# Designing a minibinder against a bacterial MaoC-like domain

This site asks a binder to satisfy an exposed β-strand edge, with its backbone hydrogen-bonding groups and charged side chains, while covering the greasy helix and loop surfaces beside it. The target is a bacterial MaoC-like domain-containing protein, and the binder has 93 residues.

Target: MVRYFSDVEIGEEMGPLKRVVNRSDVVAFSNIWRNEESLAGPTFFTDSEEAQREGLPGVIVPGPMSMAFLAQLLTTWAEGGWVRKLDVVFRQTVPHDTPLQIVGIVTDKYEAEGEGCVECDLYLEKEDGDRLVGGQAILVLPFESERT

Starting binder: SIKIESEKREDDGRKTREVVIRVTGPIDEAQAPILDAAAAAFPVEESRSGDEYRIRMEFEREGNKIYVHVGIEYLDDDERKAYEFWLVVILED

This is the structural model for those sequences.
């Protein structure tokens, strides 16, 4: 289950992680992490009239929720490792009730300062391949010599 | 299970703040909830007309603490805006 640095190959694929987000999922997400009152902007996240008034095609999945899906892909793939950097560009809004997939691909691996580092590209896309969110990450994975 | 507590502080009117997040659990298993908590702490100024925006997070581990540097970039009336803040995650037994 632990993914060691030596197990990783450049070009290796992560996922797909499959998701469909509805209104109640967005409400539940907001309630779990309500540490910040300014997250109130969910009016266009959950209310079609508000989304329409803002010029959106409909209610949207909050960017933080999309970022959480990307993070979940990484942590599920990198058991025993951790995320050093996550850099995400939100190019298009993410709709409710739409099948989504989260995927990644290893682009580089190297050792730095005694750590095994892996770089990857990430995408959140519709099933037809329409890419809505893209990103890059740096992961730190354990060495097999640290096994025991 | 993971318990998350936060306290924010805004210094001198800039968008600089410190959020203390306390997490119980092994440090490696806590990484994903930390990312979720950091994402949930972001301002809700997302693209309302489909304009793209960017979020960067960098993590540094020091003992029982994880420092998370967050940077956000977006357009506001065709003007590029950026701000940053730090989260401090404290891992407890």
């Amino acid at each position: 289950m632990v993914r060691y640095f030596s197990d990783v190959e450049i070009g290796e694929e992560m996922g797909p992680l499959k998701r469909v987000v509805n209104r109640s999922d967005v409400v539940a997400f907001s309630n779990i992490w309500r540490n910040e009152e300014s997250l109130a902007g969910p009016t266009f996240f959950t209310d079609s009239e508000e989304a329409q008034r803002e010029g959106l095609p409909g209610v949207i999945v909050p960017g933080p929720m999309s970022m959480a899906f990307l993070a979940q892909l990484l942590t599920t793939w990198a058991e025993g490792g951790w995320v050093r950097k996550l850099d995400v560009v939100f190019r298009q809004t993410v709709p409710h009730d739409t099948p989504l997939q989260i995927v990644g691909i290893v682009t580089d691996k190297y050792e730095a300062e005694g750590e095994g580092c892996v770089e990857c590209d990430l995408y959140l896309e519709k099933e037809d391949g329409d890419r809505l969110v893209g990103g890059q990450a740096i992961l730190v994975l354990p060495f097999e010599s640290e096994r025991t | 299970s993971i318990k998350i507590e936060s306290e924010k502080r805004e210094d001198d009117g800039r968008k600089t703040r410190e959020v203390v997040i306390r997490v119980t659990g092994p440090i490696d298993e806590a990484q994903a909830p930390i990312l979720d908590a950091a994402a949930a702490a972001f301002p809700v100024e997302e693209s309302r007309s489909g304009d793209e925006y960017r979020i960067r997070m960098e993590f540094e581990r020091e003992g029982n603490k994880i420092y998370v540097h967050v940077g956000i970039e977006y357009l506001d009336d065709d003007e590029r805006k950026a701000y940053e803040f730090w989260l401090v995650v404290i891992l407890e037994d």

All structures here are computed, as is every verdict on whether binding rises, falls or holds; nothing is measured.

Initially, binder strand 3 pairs with the target's Arg84–Phe90 edge, helix 1 lies against target Trp33 and Pro64, and the connecting loop reaches target Phe44 and Glu54. Each trial mutates the incumbent, the best binder so far.

## Trial 1: Val19Ile, Ser49Pro

With Val19Ile and Ser49Pro installed, the binder is predicted to prove equivalent. Position 19, in strand 2, stays off the target. Loop residue Ser49 only grazes target Leu56, whereas proline packs against Leu56, Phe44 and Glu54. Binder Glu46 meanwhile loses its contacts, perhaps cancelling the gain. The starting design stays.

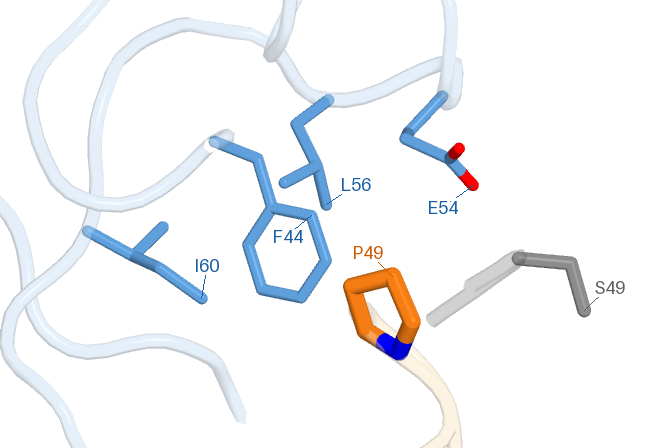
Ser49Pro near target Phe44, Glu54 and Leu56, with the old side chain gray, the new one orange and target residues blue. The close-ups each come from a single predicted structure, whose polar contacts are dashed; a bond that most other predictions lack is treated as absent in the text.

## Trial 2: Asp36Glu, Glu45Asp, Phe85Leu

Evaluated together, Asp36Glu, Glu45Asp and Phe85Leu are predicted to bind more strongly than the incumbent. The longer Glu36 keeps helix 1 against target Trp33, loop residue Asp45 now brushes target Phe44, and position 85 in strand 5 remains out of contact. The pose shifts: binder Ser47 gains a hydrogen bond to target Glu54, while binder Ala40 leaves Trp33. No single mutation can be credited, and all three are carried forward.

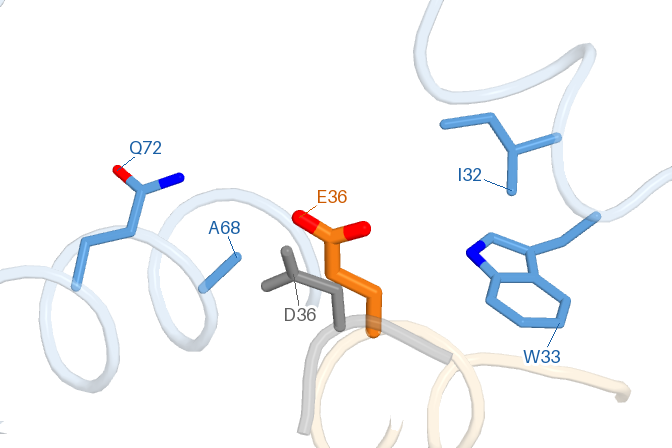
Asp36Glu with target Ile32, Trp33, Ala68 and Gln72.

## Trial 3: Ala39Ile, Tyr53Ala, Phe59Tyr

Computed for Ala39Ile, Tyr53Ala and Phe59Tyr: much weaker binding. The complex cannot be modelled reliably, so only the old contacts offer clues. Ala39 is a small helix residue initially facing target Pro64, where isoleucine may crowd. In strand 3, alanine removes the ring that meets target Phe90, and Tyr59 adds a hydroxyl near target Val83 and Arg84. None is kept.

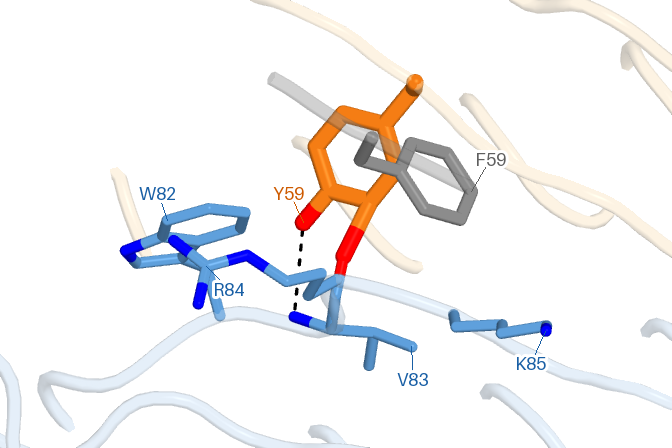
Phe59Tyr beside target Trp82 through Lys85.

## Trial 4: Ser47Arg, Glu52Arg, Phe59Leu

With Ser47Arg, Glu52Arg and Phe59Leu installed, the model expects an equivalent binder. In the loop, Arg47 still packs on target Phe44 and Glu54 without serine's hydrogen bond, and Arg52 replaces a salt bridge to target Arg91 with like charges side by side. Leu59 retains only the backbone bond to target Arg84. New packing by binder Gln31 on target Thr75 and binder Leu75 on target Val89 may compensate. The incumbent stands.

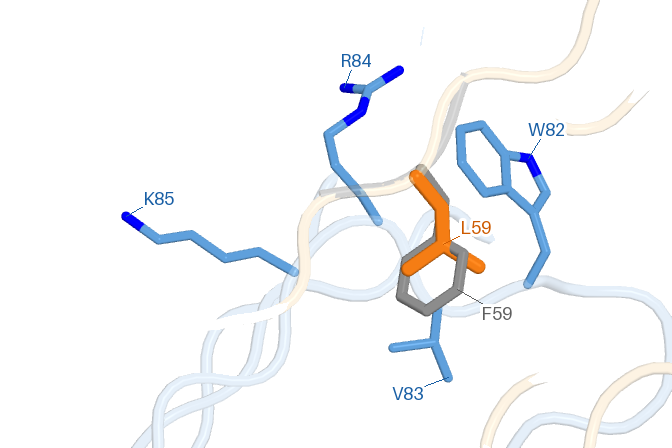
Phe59Leu beside target Trp82 through Lys85.

## Trial 5: Gln31Met, Ser47Pro, Glu52Asp

The design with Gln31Met, Ser47Pro and Glu52Asp is predicted to bind more weakly than the incumbent. In a shifted pose, helix residue Met31 packs on target Thr75, which glutamine only skims. Pro47 keeps target Phe44 but loses Glu54, and the shorter Asp52 loses target Val89 and Arg91. These loop losses may outweigh the helix contact, and the set is dropped.

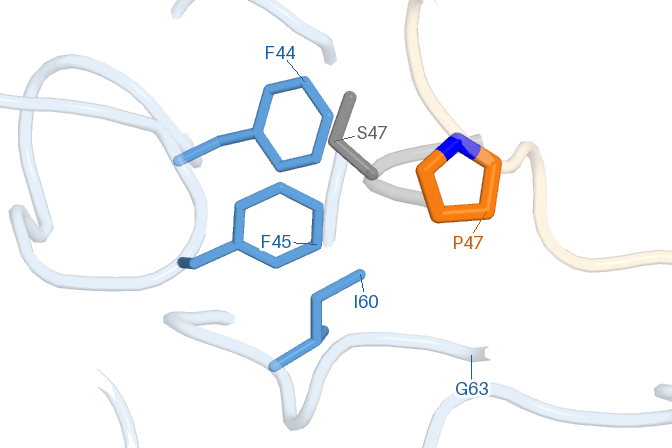
Ser47Pro near target Phe44, Phe45, Ile60 and Gly63.

## Trial 6: Glu36Trp, Glu52Trp, Met57Ile

Computed for Glu36Trp, Glu52Trp and Met57Ile: far weaker binding. Trp36 loses contact with target Trp33, and Trp52 trades the salt bridge for glancing contact with target Phe90 and Arg91. In strand 3, Ile57 preserves methionine's packing on target Met67 and backbone bond to Leu86. The binder shifts and loses its Ser47 hydrogen bond, so the bulky rings are the likelier cause. All three are discarded.

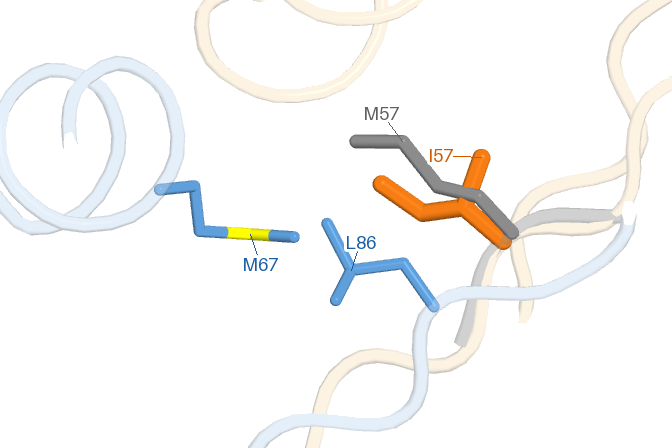
Met57Ile with target Met67 and Leu86.

## Trial 7: Ile2Met, Glu46Asp, Phe59Ile

With Ile2Met, Glu46Asp and Phe59Ile installed, the binder is expected to prove inferior. Position 2, near the N-terminus, stays off the interface, while Ile59 keeps phenylalanine's contacts and adds target Trp82. Loop residue Glu46 packs on target Phe44, Phe45 and Pro62 and hydrogen-bonds to the Gly63 backbone. Aspartate, one methylene shorter, seems unable to reach as well, and the shifted pose also separates binder Ser47 from target Glu54. The incumbent remains.

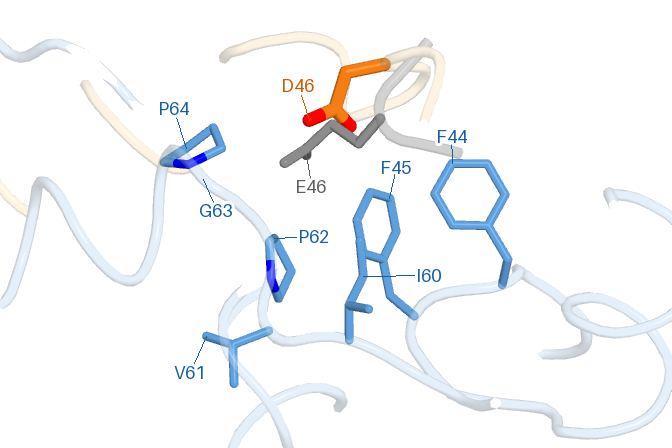
Glu46Asp among target Phe44, Phe45 and Ile60 through Pro64.

## Trial 8: Gln31Met, Ala37Leu

Evaluated as a pair, Gln31Met and Ala37Leu in helix 1 are predicted to bind more strongly than the incumbent. Met31 trades a faint touch on target Thr75 for packing on Ala68 and Gln72, plausibly suiting a flexible nonpolar chain. Leu37 gives up alanine's contact with target Trp33. Binder Asp28 gains a hydrogen bond to Thr75, and binder Ile34 meets target Met67. Both mutations are kept, though Met31 also appears in the weaker trial 5, so context seems to matter.

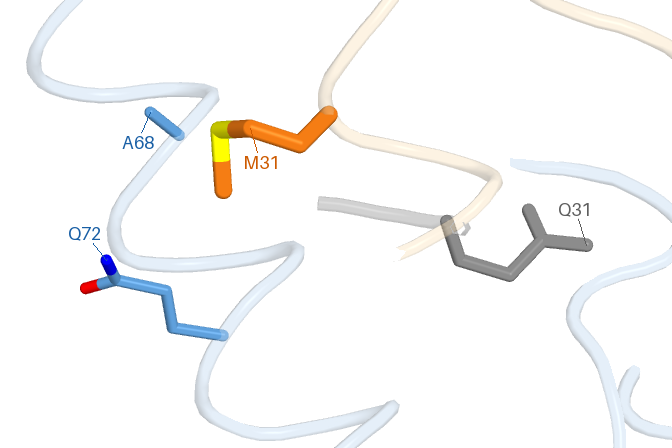
Gln31Met against target Ala68 and Gln72.

## Trial 9: Pro43Ala, Glu60Arg

Computed for Pro43Ala and Glu60Arg: much weaker binding. Neither loop position 43 nor strand position 60 holds a steady target contact before or after, so local contacts offer no explanation. The pose moves, parting binder Asp28 from target Thr75 and binder Met31 from target Ala68. Proline may help shape the loop. The pair is rejected.

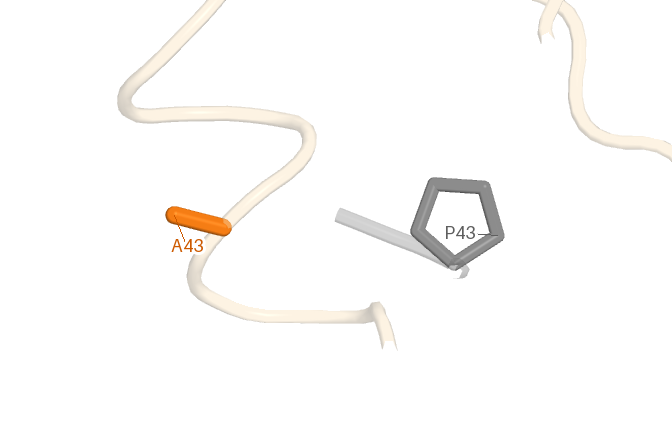
Pro43Ala, with no target residue near enough to draw.

## Trial 10: Ile4Pro, Ala39Ser

With Ile4Pro and Ala39Ser installed, the model expects a far inferior binder. Ile4 in strand 1 and Ala39 both pack on target Trp33 in the incumbent. Pro4 instead meets target Glu36, Ser39 meets target Pro64, and the Thr75 and Ala68 contacts again go. Proline may distort the strand, and serine is a more polar neighbor for the indole. Neither is kept.

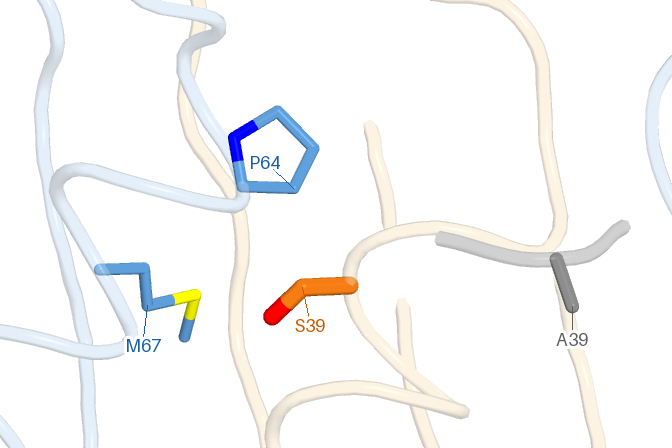
Ala39Ser near target Pro64 and Met67.

## Trial 11: Glu58Asp, Phe59Leu

The strand 3 pair Glu58Asp and Phe59Leu is predicted to bind more weakly than the incumbent. Asp58 loses glutamate's salt bridge to target Lys85. Leu59 keeps its backbone bond but swaps target Val83 for Trp82, and binder Asp28 slips off target Thr75. Since Leu59 is tolerated in trial 4, the shortened acid is the likelier culprit. The incumbent stays.

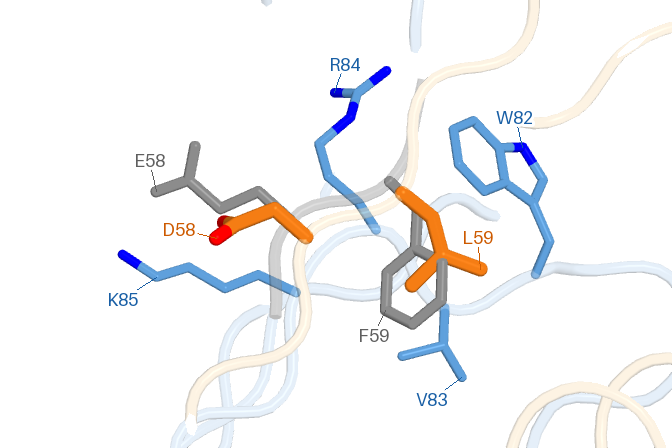
Glu58Asp and Phe59Leu beside target Trp82 through Lys85.

## Trial 12: Leu37Ile, Val44Asp

Computed for Leu37Ile and Val44Asp: far weaker binding. Ile37 gains packing on target Trp33, while loop position 44, previously out of contact, brings a charge to the fringe of target Phe44. The binder repositions, losing the hydrogen bond to target Thr75 and packing on Ala68 and Met67, which apparently outweighs its new contacts. Both are dropped.

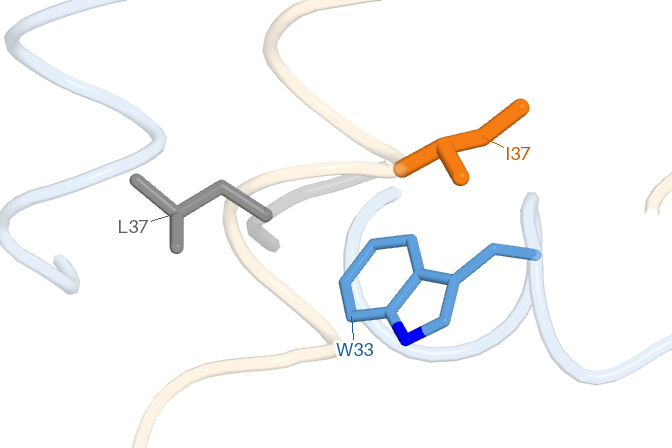
Leu37Ile next to target Trp33.

## Trial 13: Ala39Ser, Val44Asp

With Ala39Ser and Val44Asp installed, the binder is predicted to prove far inferior. Position 39 again leaves target Trp33 for Pro64, Asp44 grazes target Phe44, and the same three contacts vanish as in trial 12. Each mutation recurs in large predicted losses, suggesting both positions prefer nonpolar residues, though neither is tested alone. The incumbent holds.

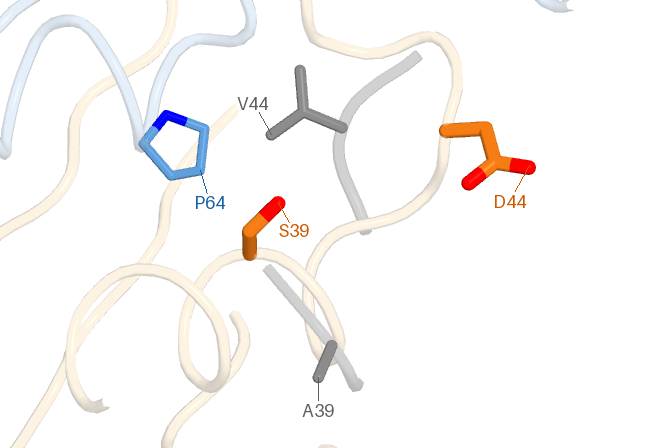
Ala39Ser and Val44Asp with target Pro64.

## Trial 14: Ile34Ala, Ser49Ile

Evaluated together, Ile34Ala and Ser49Ile are predicted to bind much more weakly than the incumbent. Helix residue Ile34 packs on target Pro64, Met67 and Ala68, and alanine reaches none of them. Ile49 turns serine's light touches into packing on target Phe90, Gln92 and Thr93, but the shifted pose also loses Thr75. The loop's gain seems unable to repay the helix's loss, and neither is kept.

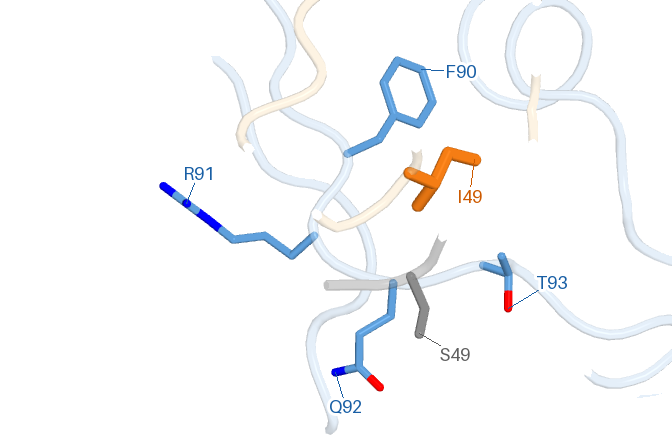
Ser49Ile beside target Phe90 through Thr93.

## Trial 15: Phe42Ile, Tyr53Asn

Computed for Phe42Ile and Tyr53Asn: weaker binding. Loop residue Ile42 still packs on target Pro64. Asn53 keeps the backbone bond to target Phe90 but loses tyrosine's packing against it, and the Thr75 and Ala68 contacts go as the pose shifts. Strand pairing may not replace the aromatic contact. The incumbent is unchanged.

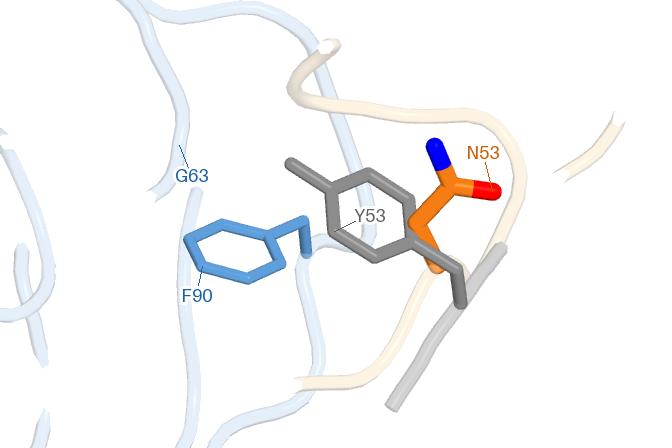
Tyr53Asn with target Gly63 and Phe90.

## The final design

The best design comes from trial 8 and carries Gln31Met, Asp36Glu, Ala37Leu, Glu45Asp and Phe85Leu. It is predicted to bind far better than the start, with a confidently modelled interface.

Final binder: SIKIESEKREDDGRKTREVVIRVTGPIDEAMAPILELAAAAFPVDESRSGDEYRIRMEFEREGNKIYVHVGIEYLDDDERKAYELWLVVILED

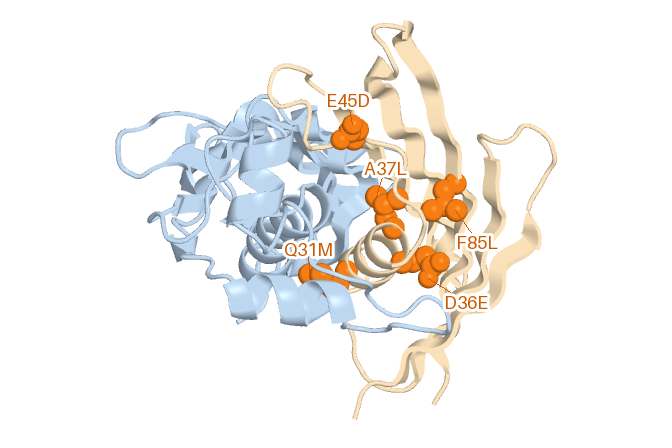
The final complex, with the target pale blue, the binder pale orange and side chains that differ from the start as orange spheres.

## What the target wants

The predictions favor a strand whose positions 53, 55, 57 and 59 pair with target Phe90, Val88, Leu86 and Arg84. They favor an aromatic ring at 53, hydrophobic side chains at 55, 57 and 59, and salt bridges from binder Arg54 and Glu58 to target Asp87 and Lys85.

Around helix 1, they favor Met31 and a bulky nonpolar residue at 34 against the target's Pro64–Gln72 helix, Asp28 bonded to target Thr75, and binder Ile4, Leu35 and Ala39 around target Trp33. In the loop, the favored arrangement has Glu46 reaching target Gly63 and Ser47 bonded to target Glu54, although either contact, like the Glu52 salt bridge, can be lost in a design predicted to be equivalent.

Most mutations are tested only in combination, so the cautions are tentative. The predictions disfavor shortening the glutamates at 46, 52 and 58, tryptophan at 36 and 52, polar residues at 39 and 44, and changes that pull helix 1 away from target Met67, Ala68 and Thr75.